The target is a DUF309 domain-containing protein from unclassified Ignavibacteria, and the sequence shown may be one domain of it.

Target sequence: MSDDRFDRGIQEFNGGRYFECHDLLEDLWHDTRGRDRLFLQGLIQVSVGFYHFLNCNYKGAASQFTRGLGKLDGYRPSYHGLELDRFTTEVVHWLAMAEEGLRGSVPAFDESGIPKLQPQVPHVSEQTGSVSR

Starting minibinder sequence: MEDYEVEVDEEDGVYSLYLDEDNYARLYKIEEDFYMIVVIFNDNVKLLKLRKIGEGVFDINLKGLDDEVIKLVLEVIRIALK

All structures and outcomes below are computed predictions, and none has been tested experimentally.

Trial 1 makes the substitutions I30L+F34L, and the variant is probably a much weaker binder than the starting design, which serves as the baseline. In the baseline, binder I30 rests against target R67 and K71, while binder F34 covers target G70. The variant cannot be placed reliably on the target. Glycine leaves a shallow patch on a helix, and the leucines may fit that area poorly, although neither substitution can be singled out.

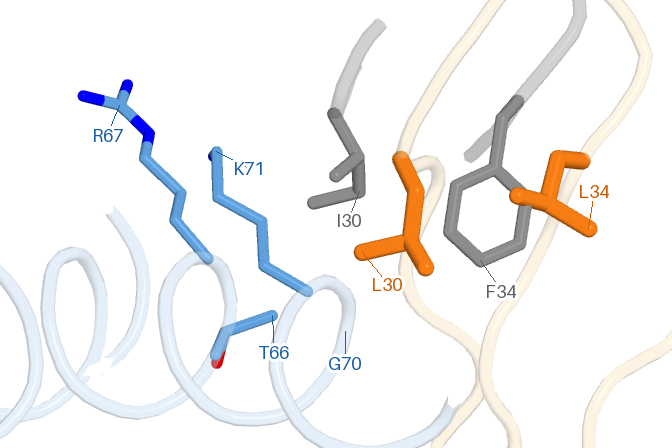
The I30L+F34L site with target T66, R67, G70 and K71, with old side chains in gray, new ones in orange and target residues in blue. In every panel, a dashed line is a polar contact in that particular model; only those that persist from model to model count as bonds in the text.

Trial 2, D9R+Y24R, likely gives a far looser binder. Binder D9 originally forms a salt bridge with target K59, and binder Y24 both hydrogen-bonds to and lies against target E99 and R103. No dependable binding arrangement emerges for the variant. Each arginine would bring positive charge near a basic target residue, so repulsion is plausible at either site.

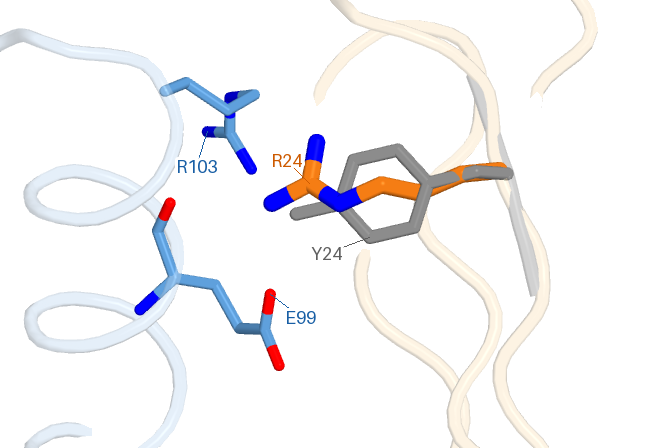
Y24R, superposed on the baseline, with target E99 and R103.

In trial 3, M36A, predicted binding is severely impaired. Methionine on the binder's fourth strand lies over target G70, whereas alanine only grazes target T66. Binder F34 also loses its contact with G70. Because glycine offers no side chain, the binder probably has to supply the bulk that fills this space, and alanine is too short.

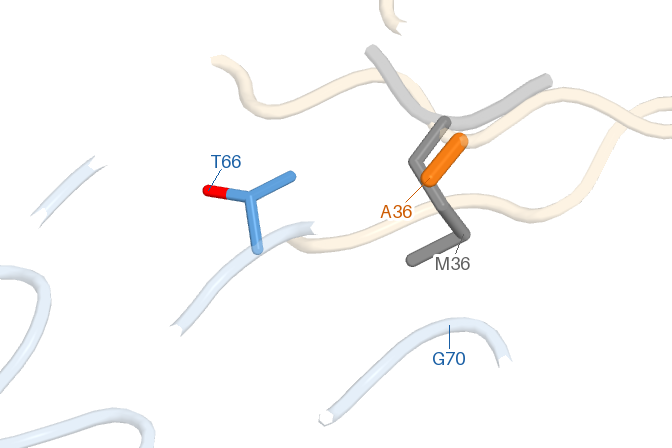
M36A with target T66 and G70.

Trial 4 introduces Y24K, and modelled target binding is greatly diminished. The tyrosine's hydrogen bonds and packing with target E99 and R103 give way to a positive charge close to R103. Binder R26 and V38 gain contacts with target E99 and L95, respectively, but binder Y28, I30 and E31 lose theirs with target R67, K71 and L38. Loss of the ring and its hydroxyl probably matters, and repulsion may add to the cost.

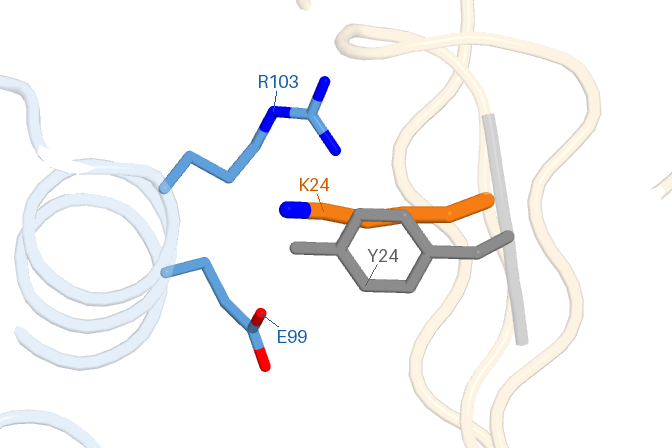
Y24K with target E99 and R103.

Carrying L47D in trial 5, the binder is expected to attach much less firmly. Leucine on its fifth strand meets the nonpolar target residues V92 and L95, while aspartate keeps only a marginal contact with V92. The likely penalty is twofold: hydrophobic packing is lost, and a carboxylate faces a surface that cannot replace its hydrogen bonds to water.

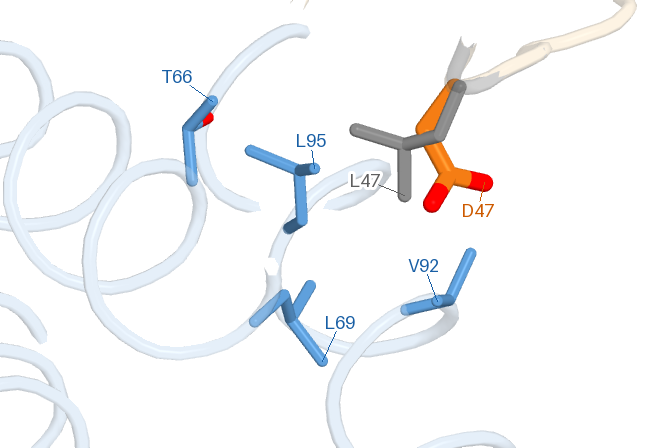
L47D with target T66, L69, V92 and L95.

With E31K in trial 6, the binder is predicted to hold the target about as firmly as the baseline does. The glutamate lies against target L38, which the lysine only brushes, and binder I30 gains a contact with target G70. Position 31 has no salt bridge to lose, which may explain why it tolerates charge reversal. The substitution is not retained.

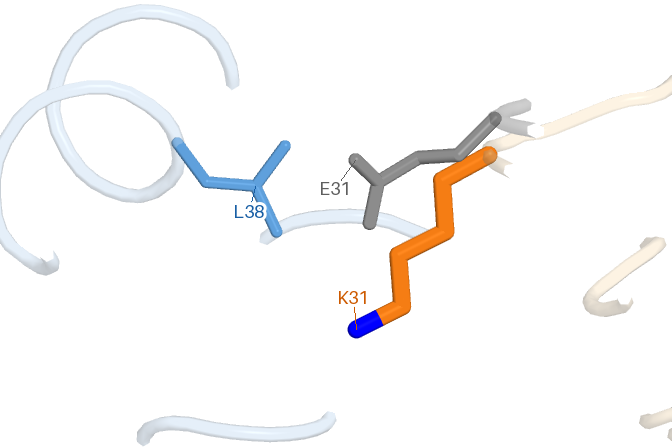
E31K with target L38.

The Y24N+I30F variant of trial 7 is probably a far weaker binder. Its position on the target is too uncertain to assign contacts. Asparagine may be too short to reproduce the tyrosine's interactions with target E99 and R103, and phenylalanine may not fit where isoleucine meets target R67 and K71. Their separate effects remain unresolved.

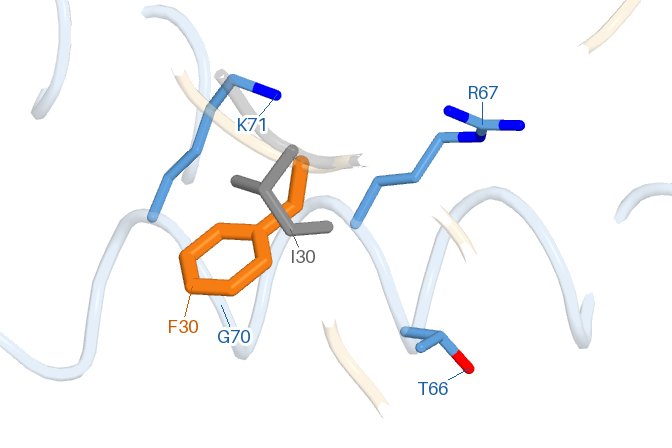
I30F, superposed on the baseline, with target T66, R67, G70 and K71.

Trial 8, E21K, likely gives a tighter binder. Position 21 lies in a binder loop, and both glutamate and lysine have only a glancing contact with target R103. The contacts do not explain the gain, and local charge pairing would, if anything, favor glutamate. The E21K variant becomes the baseline.

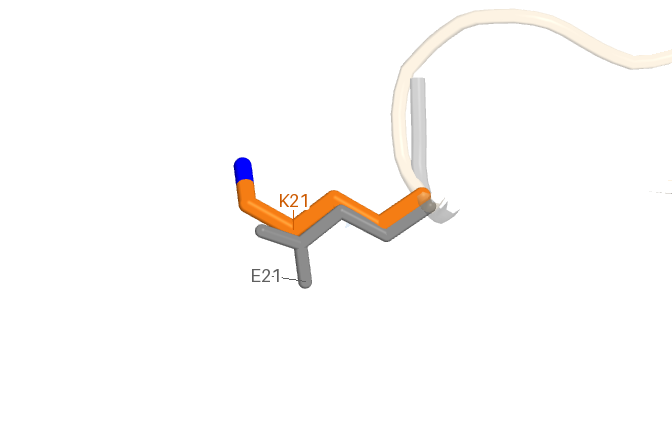
The E21K site, with no target residue near enough to be drawn.

In trial 9, N44E, predicted binding is essentially unchanged. Neither asparagine nor glutamate at this position on the binder's fifth strand makes a persistent contact with the target. The added charge presumably stays in solvent, and the baseline keeps N44.

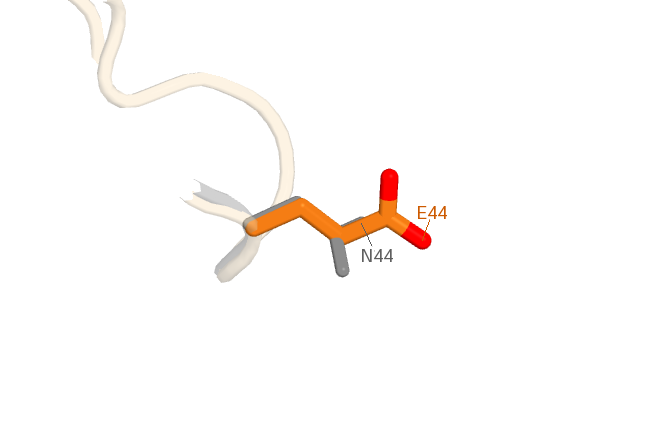
The N44E site, with no target residue within drawing range.

Trial 10 introduces K29P, and modelled target binding is preserved. Binder K29 makes a backbone hydrogen bond to target R67, and proline maintains it. Since proline has no amide hydrogen to donate, the bond probably uses the binder's carbonyl oxygen and does not need the lysine side chain. The substitution is not carried forward.

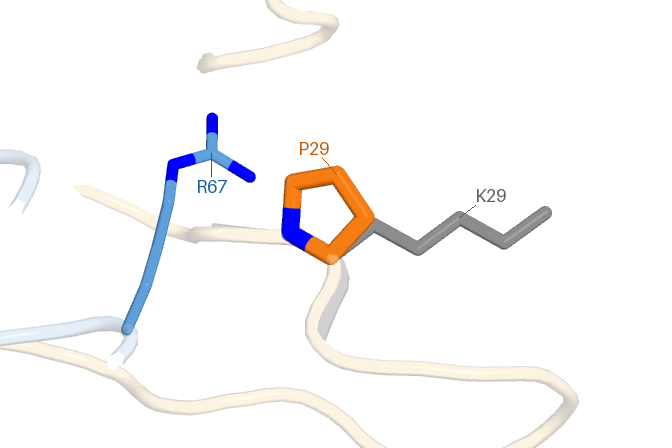
K29P with target R67.

Carrying D12R in trial 11, the binder is expected to attach far less firmly. The loop aspartate makes a backbone hydrogen bond to target R67. Arginine instead lies against target K59 and L102 and forms a salt bridge with target E99, and the binder shifts on the target.

In this arrangement, binder E7 and E11 form salt bridges with target R103 and K59, respectively, and binder Y18 hydrogen-bonds to R103. However, the salt bridge from binder D9 to K59 disappears, as do the hydrogen bonds from binder Y24 to E99 and R103. A positive charge near R67 may disfavor the original arrangement, and the new interactions apparently do not compensate.

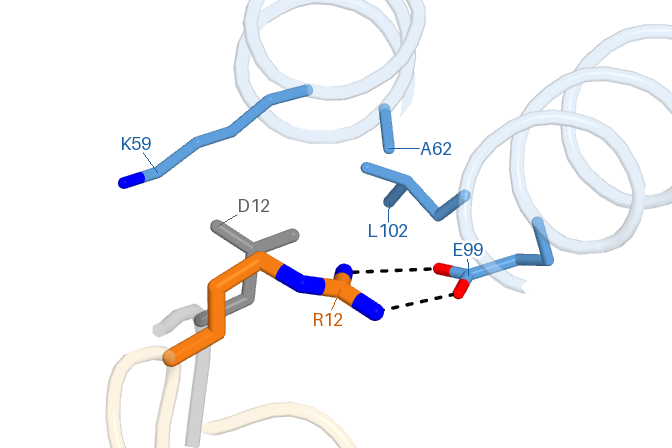
D12R, with the old and new binders superposed, beside target K59, A62, E99 and L102.

With K21R in trial 12, the binder is predicted to hold the target about as firmly as the baseline does. Arginine, like lysine, only skims target R103. The two basic residues appear interchangeable here, which suggests that the gain in trial 8 reflects charge more than a specific side-chain fit. The baseline retains K21.

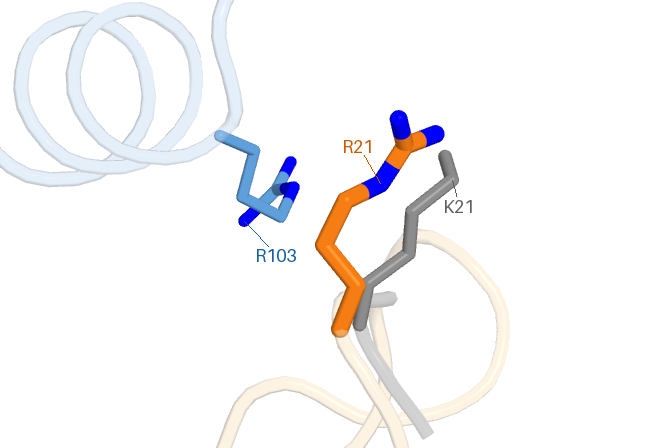
K21R with target R103.

The K49R variant of trial 13 is probably a much weaker binder. Binder K49 sits against target D73 and forms a salt bridge with it, despite the nearby positive charge of target R76. Arginine loses the bridge and is left with only slight contact to D73. Charge is conserved, so the larger, planar guanidinium group may simply be unable to take the place of the lysine's compact amino group.

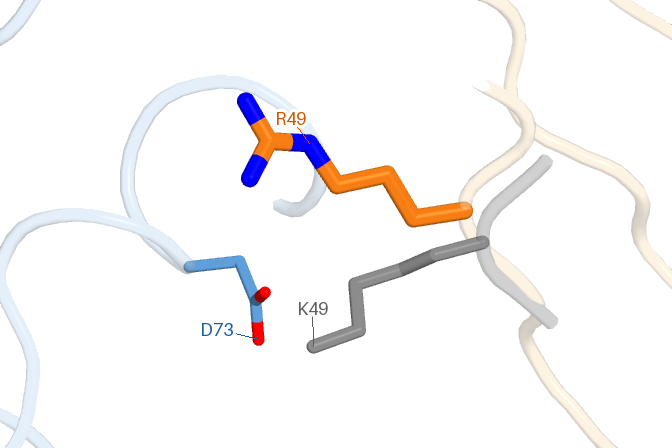
K49R with target D73.

Trial 14, Y28W, likely gives a far looser binder. Tyrosine on the binder's third strand lies along target S63, T66 and R67, which span one turn of a helix. With tryptophan, no reliable placement is found. The larger ring system may crowd this surface, and it also lacks the tyrosine hydroxyl.

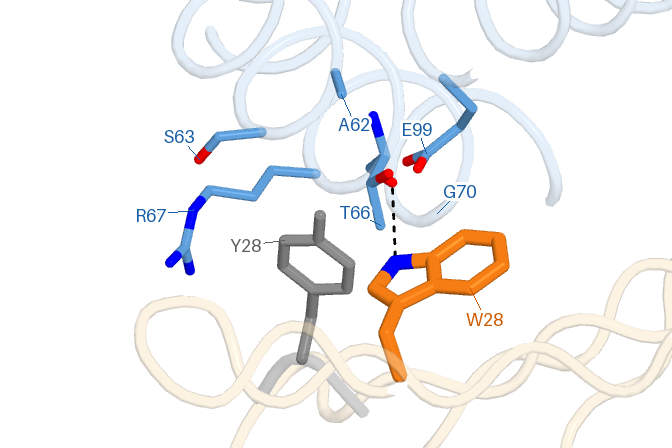
Y28W with target A62, S63, T66, R67, G70 and E99.

In trial 15, V45M+L50V, predicted binding is improved. Binder V45 contacts target A96, while the longer methionine reaches both L95 and A96. Binder position 50 has no sustained target contact as either leucine or valine. Elsewhere, binder V38 gains a contact with target E99, binder D9 loses its salt bridge with target K59, and binder Y24 loses its hydrogen bond to target R103.

Broader nonpolar coverage is a plausible source of the gain, but neither substitution is tested alone, and L50V could act through the binder's own fold. Both join E21K in the baseline.

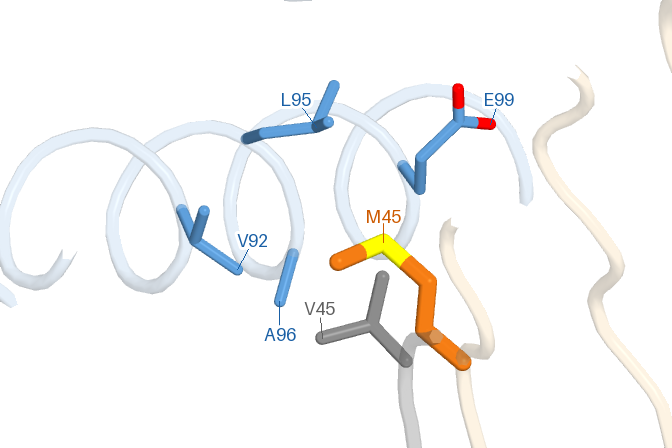
V45M with target V92, L95, A96 and E99.

Trial 16 introduces I30G, and modelled target binding is greatly diminished. In the baseline, binder I30 spans target R67, G70 and K71, whereas the glycine variant has no well-defined position on the target. Glycine removes the side chain behind these contacts and may also loosen the strand. Together with the paired substitutions in trials 1 and 7, this suggests a need for the size and branching of isoleucine, although only I30G isolates the position.

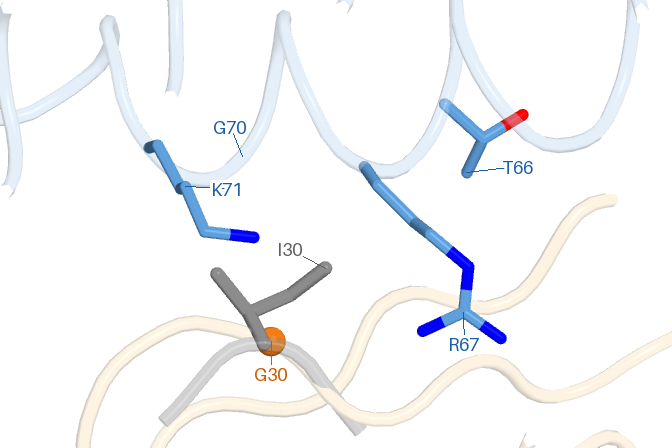
I30G, superposed on the baseline, with target T66, R67, G70 and K71.

The best design overall is E21K+V45M+L50V. It is predicted to bind more tightly than the starting design, and its interface is modelled with confidence.

Final sequence: MEDYEVEVDEEDGVYSLYLDKDNYARLYKIEEDFYMIVVIFNDNMKLLKVRKIGEGVFDINLKGLDDEVIKLVLEVIRIALK

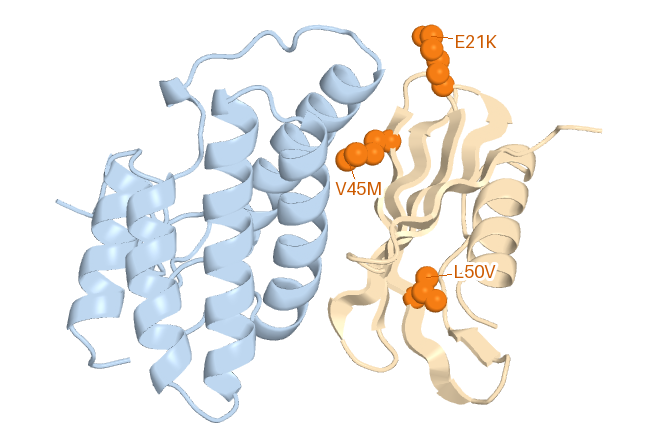
The final complex, with the target in pale blue, the binder in pale orange and the side chains that differ from the start as orange spheres.

For this target, the predictions favor a binder that lays closely fitted strand side chains across two helical surfaces. On the first, target S63, T66, R67, G70 and K71 are covered by binder Y28, I30, F34 and M36. The preferred set is tyrosine at 28, isoleucine at 30 and substantial nonpolar side chains over G70. On the second, target L95 and A96 suit hydrophobic residues such as binder L47 and M45, the latter supported only in combination with V50. Binder V38 and I40 add packing against target E99.

Polar contacts complete the favored interface. Binder Y24 hydrogen-bonds to target E99 and rests against target R103, binder R26 pairs with E99, and binder K49 pairs with target D73. Binder positions 12 and 29 hold target R67 through backbone hydrogen bonds. Lysine or arginine is preferred to glutamate at binder position 21, for reasons the contacts leave open, while positions 29, 31 and 44 tolerate the substitutions tried.

The predictions argue against stripping bulk from binder positions 30 and 36, enlarging Y28 to tryptophan, placing an acid at 47 and introducing positive charge at 12 or 24. They also disfavor arginine at 49, where the right charge alone does not preserve the modelled salt bridge.